The target is a YozE SAM-like domain-containing protein from Lactobacillaceae: MEFDSVREAMEFLISYNESPRENMKVDGHEPSFEDLQEANREALYSACDLLGMSDLYLHLDEQTA

The starting binder is an antibody Fv, numbered sequentially along each chain: VH: EVQLQQSGAELVKPGASVKLSCKASGYTFTKGYMHWVKQRPGQGLEWIGLIYPAMNIEYYNEKFKTRATLTVDKSSSTAYMQLSSLTSEDSAVYYCARYPFGGDYKGIDVWGTGTTVTVSS VL: QIVLTQSPALMAASPGEKVTITCSVSSSVGIGYVHWYQQKSETSPKPWIYGTSNLFSGVPIRFSGSGSGTSYSLTISSLEAEDAATYYCQQFTSYGLTFGGGTKLEIK

Predicted starting complex, target first:
Amino acid sequence: MEFDSVREAMEFLISYNESPRENMKVDGHEPSFEDLQEANREALYSACDLLGMSDLYLHLDEQTA
Amino acid sequence: EVQLQQSGAELVKPGASVKLSCKASGYTFTKGYMHWVKQRPGQGLEWIGLIYPAMNIEYYNEKFKTRATLTVDKSSSTAYMQLSSLTSEDSAVYYCARYPFGGDYKGIDVWGTGTTVTVSS
Amino acid sequence: QIVLTQSPALMAASPGEKVTITCSVSSSVGIGYVHWYQQKSETSPKPWIYGTSNLFSGVPIRFSGSGSGTSYSLTISSLEAEDAATYYCQQFTSYGLTFGGGTKLEIK
């Protein structure tokens, strides 16, 4: 998931976390906790990339990247 | 140019299911939402739901969430809407419509060609 | 769920007249903006006005939109024959997307 701006990422995050879960599905099923975490994480990483802050999630010393 | 080409007319029996398609071109399919909208003859527009193709996140109008299923095939840039347990009230034109990211929040900016579904009584 | 109520449901006007269509919001808190769509007989809706007051490209400048909170309107300053259509207001919030019931505008 990639956004073109921090504003787009923030609008997604706000909308997604304000929407009632009873009307939401992920891959045709009720969202699991992990599904919700994944969507939030992907948007946060995209925002971090746009802000030059990707070091917050890359964990380079642990991944030998 | 952005285009949403919808599948052809459907004639179906009550109680059956139908699966409509909407092929997108001219933009990055995963950068936006795809909405589905119902319009009965001579009636207004009724929102069914949306799908975010990048994550397969679906959000439904409560009225439709038990009978409608929104899916995508990202490799073909095609959105699908399946509607089950059809009745005569489901006879309508169905539109797909895109909400693009990066569009300055202009809302839905492209509508599909529409698919007519007729449920024989 | 937010209900948008359009008024009038049906109207007729002569070329050159000023036309105003309204869209009322059920929430007492209101909403930030509405979008407007034009639909002619047997065709898909067309984007017309976004963010309450901004015209899509190609929309004649005789169209304008205004409003805030719980009350919004679309105005045609001098009606032309090609403006005969049904107009829908629309909102999209975290609680979903809704359309107004539509206003069918006919030429006398």
């Amino acid at each position: 998931m990639e956004f073109d701006s921090v504003r787009e990422a923030m609008e997604f995050l706000i909308s997604y976390n304000e929407s009632p879960r009873e009307n939401m599905k992920v891959d045709g099923h009720e969202p699991s906790f992990e599904d919700l975490q994944e969507a939030n994480r992907e948007a946060l990483y995209s925002a971090c990339d746009l802000l030059g802050m990707s070091d917050l999630y890359l964990h380079l010393d642990e991944q030998t990247a | 140019e952005v285009q949403l080409q919808q599948s052809g007319a459907e004639l179906v029996k009550p109680g059956a299911s139908v699966k409509l398609s909407c092929k997108a071109s001219g933009y990055t399919f995963t950068k936006g939402y795809m909405h589905w909208v119902k319009q009965r003859p001579g009636q207004g527009l009724e929102w069914i739901g949306l799908i975010y193709p990048a994550m397969n996140i679906e959000y439904y109008n409560e009225k439709f969430k038990t009978r409608a299923t929104l899916t995508v095939d990202k490799s073909s840039s095609t959105a699908y809407m399946q509607l089950s347990s059809l009745t005569s009230e489901d006879s309508a034109v169905y539109y797909c419509a895109r909400y693009p990211f990066g569009g300055d929040y202009k809302g839905i900016d492209v509508w599909g060609t529409g698919t007519t579904v007729t449920v024989s009584s | 769920q937010i209900v948008l109520t359009q008024s009038p449901a049906l109207m007729a006007a002569s070329p050159g007249e000023k036309v105003t269509i309204t869209c009322s919001v059920s929430s007492s808190v209101g909403i930030g903006y509405v979008h407007w769509y034009q639909q002619k007989s047997e065709t898909s809706p067309k984007p017309w006005i976004y963010g309450t007051s901004n015209l899509f490209s190609g929309v004649p400048i005789r169209f304008s939109g205004s409003g805030s909170g719980t009350s919004y309107s679309l105005t045609i300053s001098s009606l032309e024959a090609e403006d005969a259509a049904t107009y829908y207001c629309q909102q999209f919030t975290s609680y979903g997307l809704t359309f107004g019931g539509g206003t069918k505008l006919e030429i006398k």

Every structure and outcome here is predicted by computation rather than measured.

What happens with heavy K106→L and light T93→S? Neither original residue has a steady target contact. Predicted affinity is about unchanged, and the starting design remains the incumbent. Heavy L106 now rests against target E11, but heavy G102 loses its backbone hydrogen bond to target E8, so gains and losses may cancel.

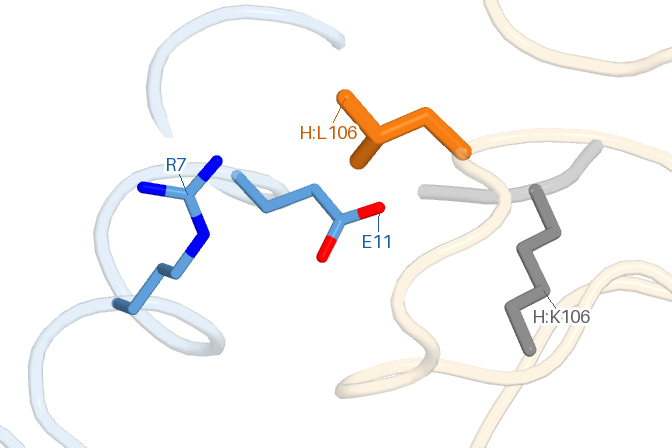
Heavy K106→L near target R7 and E11, with the old side chain gray, the new one orange and target residues blue. These views use one predicted model apiece and draw its polar contacts as dashes; the description keeps to bonds found in a majority of the models.

How do heavy Y52→W and E58→R fare? Heavy Y52 lies against target M1 and F12. Heavy E58 leans on target K25, pairs backbones with it, and hydrogen-bonds to the backbone of target D27 and G28. Predicted affinity falls sharply, and no reliable bound structure emerges. Tryptophan may be too bulky, or arginine may fit poorly beside the target's lysine.

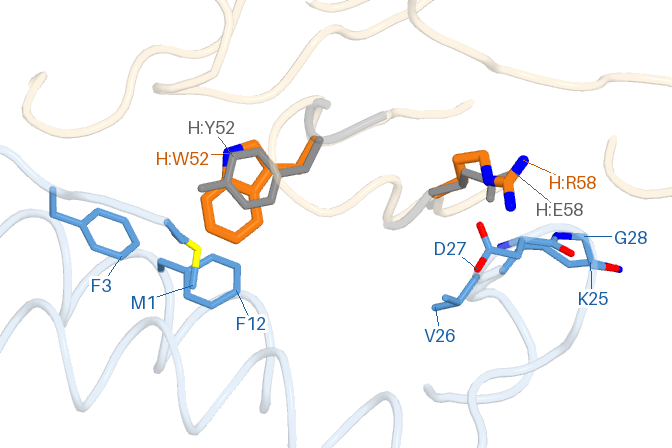
Heavy Y52→W and E58→R with target M1, F12, K25, D27 and G28.

What about light I31→N and T93→S? Neither starting residue engages the target consistently. The variant draws level with the incumbent in the prediction and is not kept. The replacements form no lasting contacts either, which probably explains the tie.

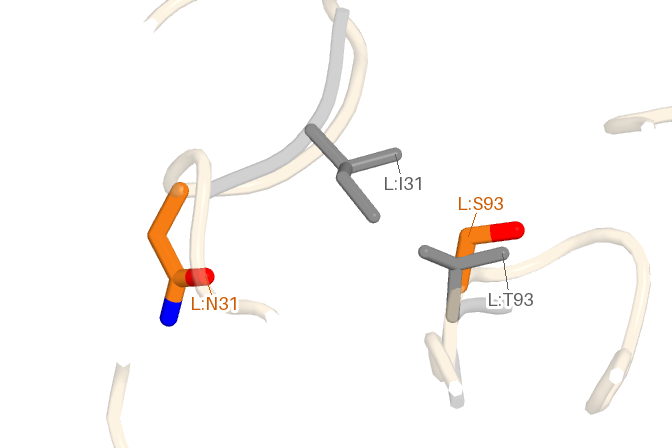
Light I31→N and T93→S, with no target residue near enough to draw.

What follows from heavy E58→Y and Y59→S? Heavy E58 holds the target strand at K25, while heavy Y59 covers target S19, P20, N23 and M24. The variant is far inferior by the score and cannot be placed on the target with confidence. Losing the acid, the neighbouring aromatic ring, or both may undermine the strand pairing.

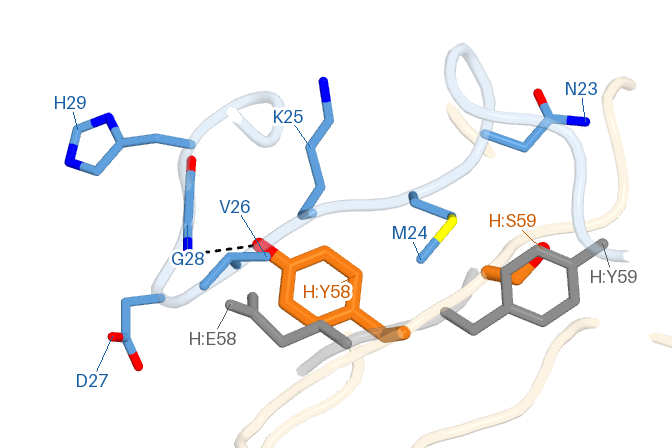
Heavy E58→Y and Y59→S beside target N23 through H29.

Where do heavy Y33→K and I57→L lead? Heavy Y33 grazes target F12, and heavy I57 sits against target Y16. Predicted affinity holds steady, so the incumbent stays. Heavy K33 brushes target S15, and heavy L57 reaches both target F12 and Y16. Leucine plausibly preserves the hydrophobic fit against these rings.

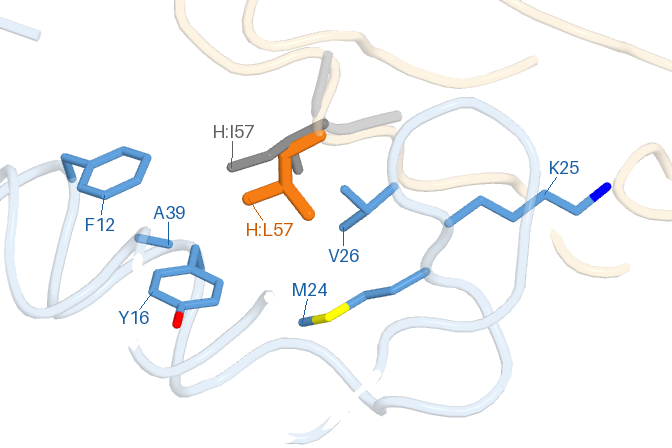
Heavy I57→L among target F12, Y16, M24 and V26.

What is the effect of heavy E58→Y with light S94→M? Heavy E58 lies along target K25, while light S94 touches target E18 and hydrogen-bonds through its backbone to target S19. The variant comes out far behind in the prediction, with no dependable binding geometry. Replacing heavy E58 is a recurring suspect, though the larger methionine could also interfere.

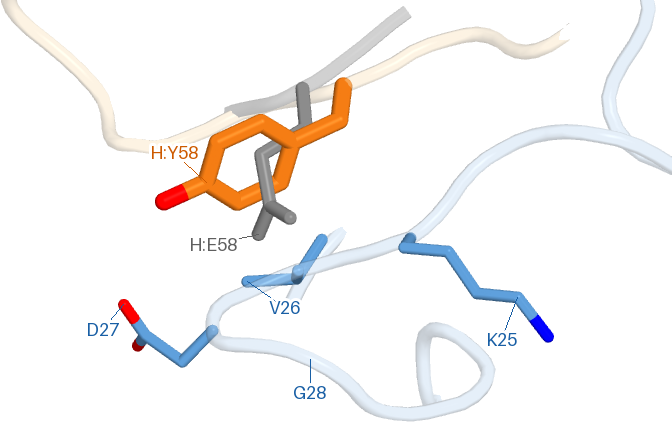
Heavy E58→Y beside target K25, V26, D27 and G28.

And heavy E58→R with Y105→K? Heavy E58 adjoins target K25, and heavy Y105 lies against target R7 and E11, hydrogen-bonding to the latter. Predicted affinity falls steeply, leaving the complex too uncertain to read. Both edits put positive charge where the target already has it, at K25 and R7, so repulsion may contribute.

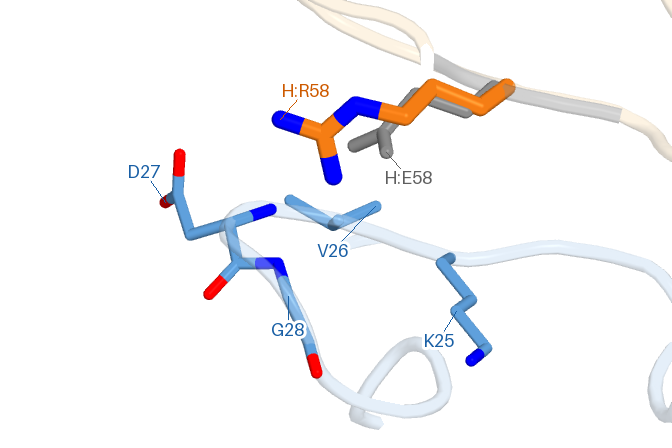
Heavy E58→R beside target K25 through G28.

What do heavy G107→T and light V29→S do? Neither original residue keeps contact with the target. Predicted affinity rises, and this variant becomes the incumbent. The new residues make no steady contact either, so the interface does not explain the gain. An indirect effect on loop shape is possible.

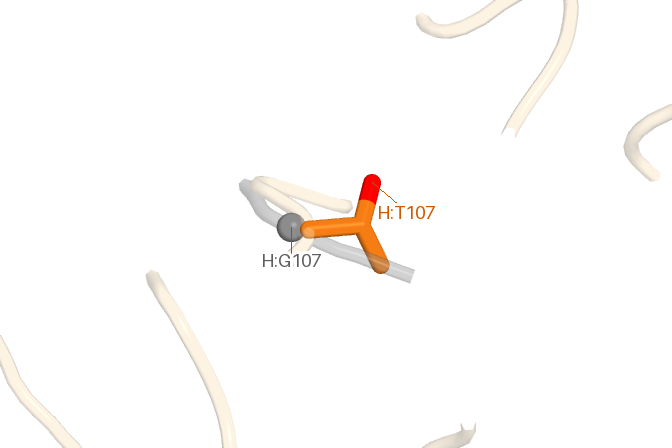
Heavy G107→T, with no target residue within drawing range.

How does the prediction respond to heavy N56→I and Y99→H? Heavy N56 hydrogen-bonds to target D27 through both backbone and side chain, and heavy Y99 skims target E11. The result is roughly a tie, and neither edit is retained. Heavy I56 keeps the backbone bond but loses the other, while heavy H99 gains a hydrogen bond to target E11, perhaps an even trade.

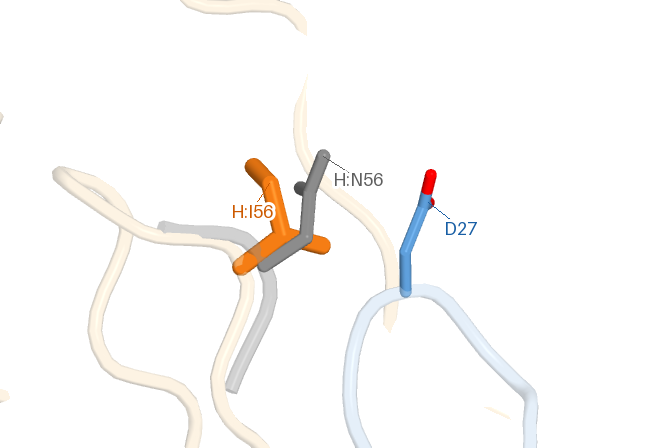
Heavy N56→I next to target D27.

What comes of heavy Y99→R and K106→L? In the incumbent, heavy Y99 only grazes target E11, as heavy K106 does target S15. The variant is superior by the score, and both edits carry forward. Heavy R99 forms a salt bridge with target E11, and heavy L106 settles against the same residue. Heavy G102 and D104 also engage target R7, by a backbone hydrogen bond and a salt bridge respectively. This charge matching likely outweighs a few contacts lost elsewhere, though neither edit is tested alone.

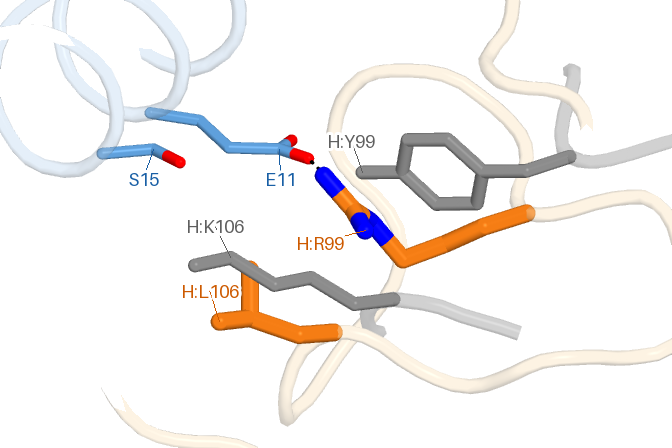
Heavy Y99→R and K106→L with target E11 and S15.

How about light I31→N and Y95→N? Light I31 has no regular target partner, and light Y95 just reaches target P20. Predicted affinity falls, and the incumbent stands. Contacts at the edited sites look much the same, but the heavy R99 bridge to target E11 disappears, along with the heavy G102 and D104 links to target R7. The light edits may be disturbing the heavy CDR3 loop indirectly.

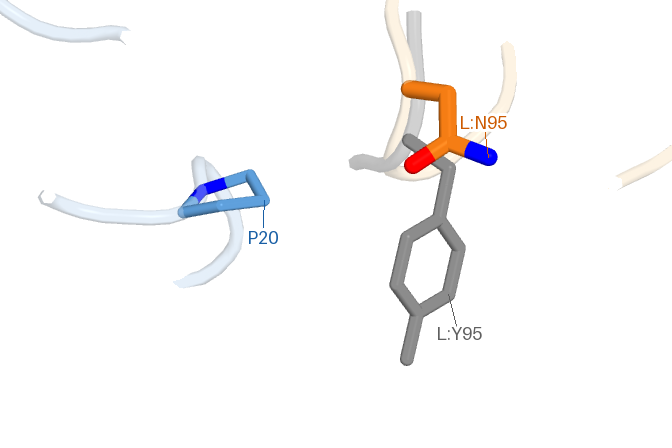
Light Y95→N near target P20.

What if light Y95→N comes with light T93→S? Light Y95 brushes target P20, while light T93 has no stable contact. This variant is comparable by the score and is set aside. Neither new residue holds the target, suggesting that the tyrosine's faint contact is dispensable here and that its loss alone does not explain the previous result.

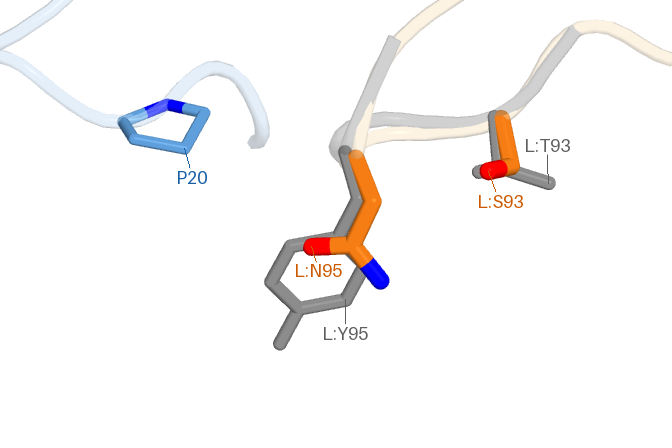
Light Y95→N and T93→S with target P20.

What changes with heavy G102→I and light F92→S? The heavy G102 backbone hydrogen-bonds to target R7 and E11, whereas light F92 makes no sustained contact. The variant comes out behind in the prediction. Heavy I102 loses both bonds, and heavy Y59 shifts from target P20 and N23 toward S15, Y16 and M24. A bulky, branched side chain may keep the CDR3 backbone from approaching the target, but the light edit could share responsibility.

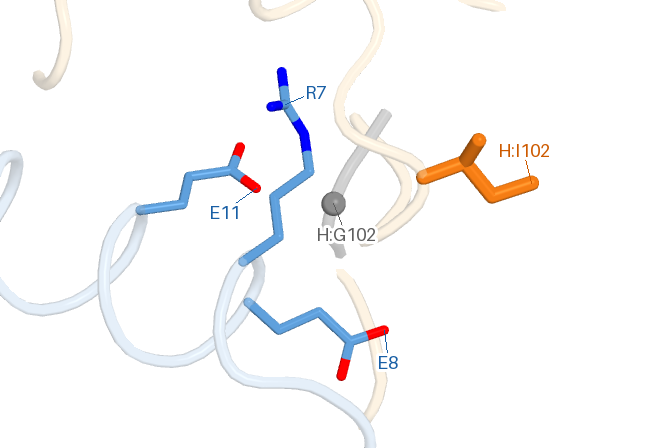
Heavy G102→I near target R7, E8 and E11.

How do heavy Y33→K and Y105→F compare with the incumbent? Heavy Y33 lightly touches target E11 and F12, and heavy Y105 now only skims target R7. Predicted affinity falls a long way. Heavy K33 gains a salt bridge to target E11, but heavy F105 has no steady contact and heavy K65 loses its hydrogen bond to the target E22 backbone. The lysine was tolerated before heavy R99 arrived, so the two may compete for target E11. The missing tyrosine hydroxyl could also matter.

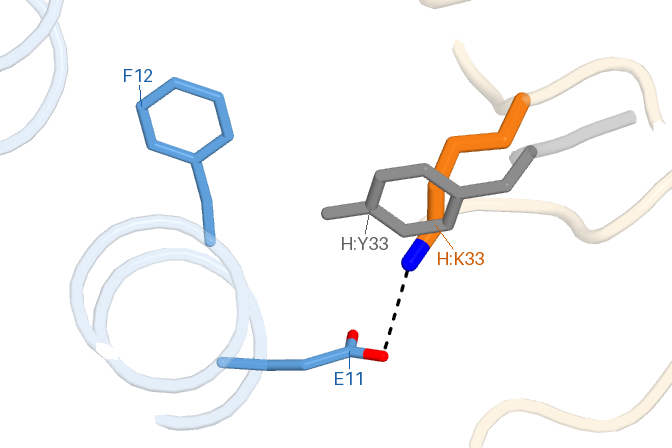
Heavy Y33→K beside target E11 and F12.

What results from pairing light I31→N with light F92→S? Neither old residue is in steady contact with the target. The variant comes out ahead in the prediction and takes over as incumbent. Neither replacement engages the target, while heavy Y59 moves onto target S15, Y16 and M24. That same shift appeared when light F92→S accompanied heavy G102→I, so it is no guarantee of improvement. It may help only while the CDR3 backbone bonds survive.

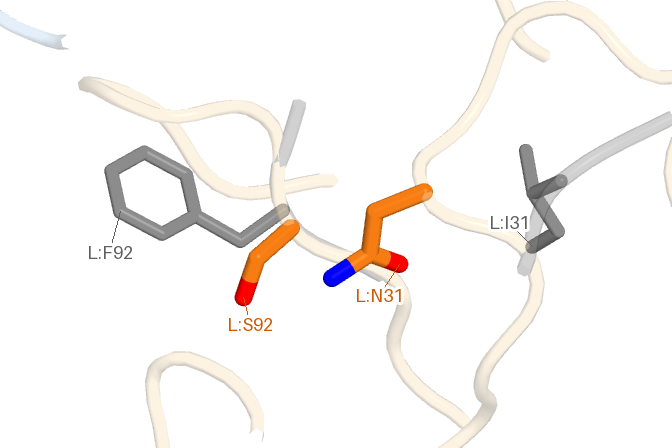
Light I31→N and F92→S, with no target residue close enough to show.

Where do heavy N56→S and P100→I leave the design? Heavy N56 is hydrogen-bonded to target D27, and heavy P100 makes marginal contact with target E11. Predicted affinity hardly moves, and the incumbent is kept. Heavy I100 remains marginal, and heavy S56 retains the backbone bond without the side-chain one. As with isoleucine earlier, the backbone seems to be what counts at heavy 56.

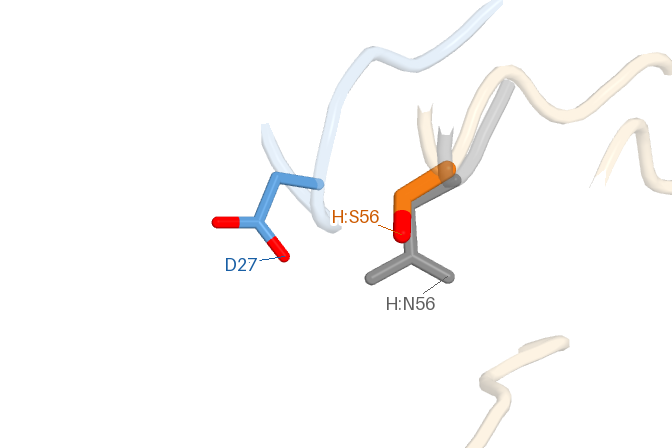
Heavy N56→S next to target D27.

What happens under heavy I57→F and E58→S? Heavy I57 nestles against target F12 and Y16, while heavy E58 contacts target K25 and the G28 backbone. The variant is inferior by the score. Heavy F57 trades target F12 for M24, and heavy S58 keeps only the backbone pairing with target K25. Serine probably lacks glutamate's reach and charge, though the larger ring may also cost something.

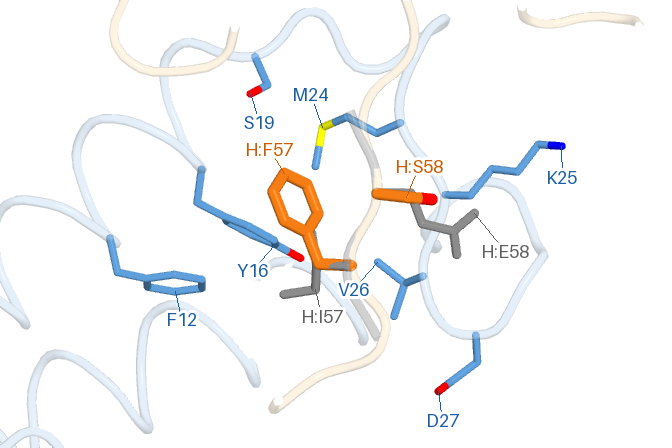
Heavy I57→F and E58→S with target F12, Y16, M24 and K25.

What do heavy R99→Y and G102→S bring? Heavy R99 has a salt bridge to target E11 and a hydrogen bond to target S15, and the heavy G102 backbone bonds to target R7 and E11. Predicted affinity falls, so neither edit is adopted. Heavy Y99 still touches and hydrogen-bonds to target E11, heavy S102 bonds to target E8 instead, and heavy G103 releases target R7. The lost charge pair and the rearranged loop are both plausible causes.

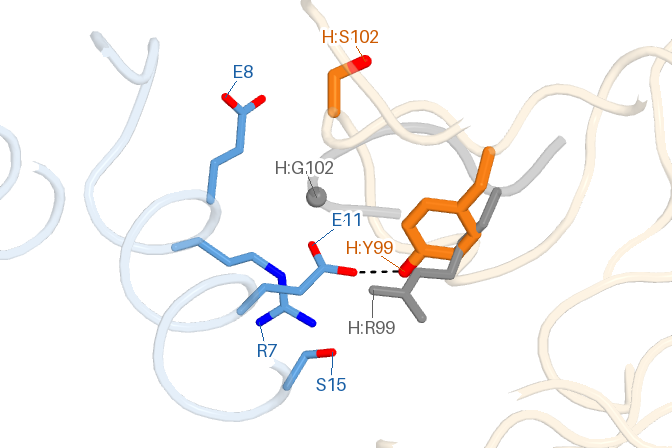
Heavy R99→Y and G102→S with target R7, E8, E11 and S15.

The best design carries heavy Y99→R, K106→L and G107→T with light V29→S, I31→N and F92→S, and it comes out far ahead of the start in the prediction: VH: EVQLQQSGAELVKPGASVKLSCKASGYTFTKGYMHWVKQRPGQGLEWIGLIYPAMNIEYYNEKFKTRATLTVDKSSSTAYMQLSSLTSEDSAVYYCARRPFGGDYLTIDVWGTGTTVTVSS VL: QIVLTQSPALMAASPGEKVTITCSVSSSSGNGYVHWYQQKSETSPKPWIYGTSNLFSGVPIRFSGSGSGTSYSLTISSLEAEDAATYYCQQSTSYGLTFGGGTKLEIK

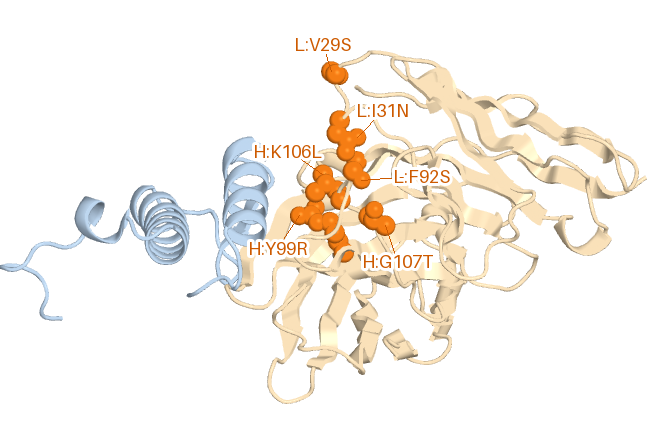
The whole final complex, with the target pale blue, the binder pale orange and side chains that differ from the start as orange spheres.

What, then, does this target want from a binder? The predictions favor backbone pairing of heavy 56, 58 and 60 with target D27, K25 and N23. Heavy 56 tolerates different side chains, but glutamate appears preferred at heavy 58: every variant replacing it loses ground, although always alongside another edit. Nearby, the aromatic or hydrophobic heavy Y52, M55, I57 and Y59 cover target M1, F12, Y16 and M24, with leucine also acceptable at heavy 57.

Along the target helix, the predictions favor complementary charges, with heavy R99 facing target E11 and heavy D104 facing target R7. These are accompanied by leucine at heavy 106 and by glycines at heavy 102 and 103 that offer their backbones. Small polar residues at light 29, 31 and 92 and heavy 107 are favored in the combinations tried, apparently indirectly. The predictions argue against removing the acid beside target K25, adding bulk at heavy 102, or crowding target E11 with a second positive charge, though each warning rests on paired edits.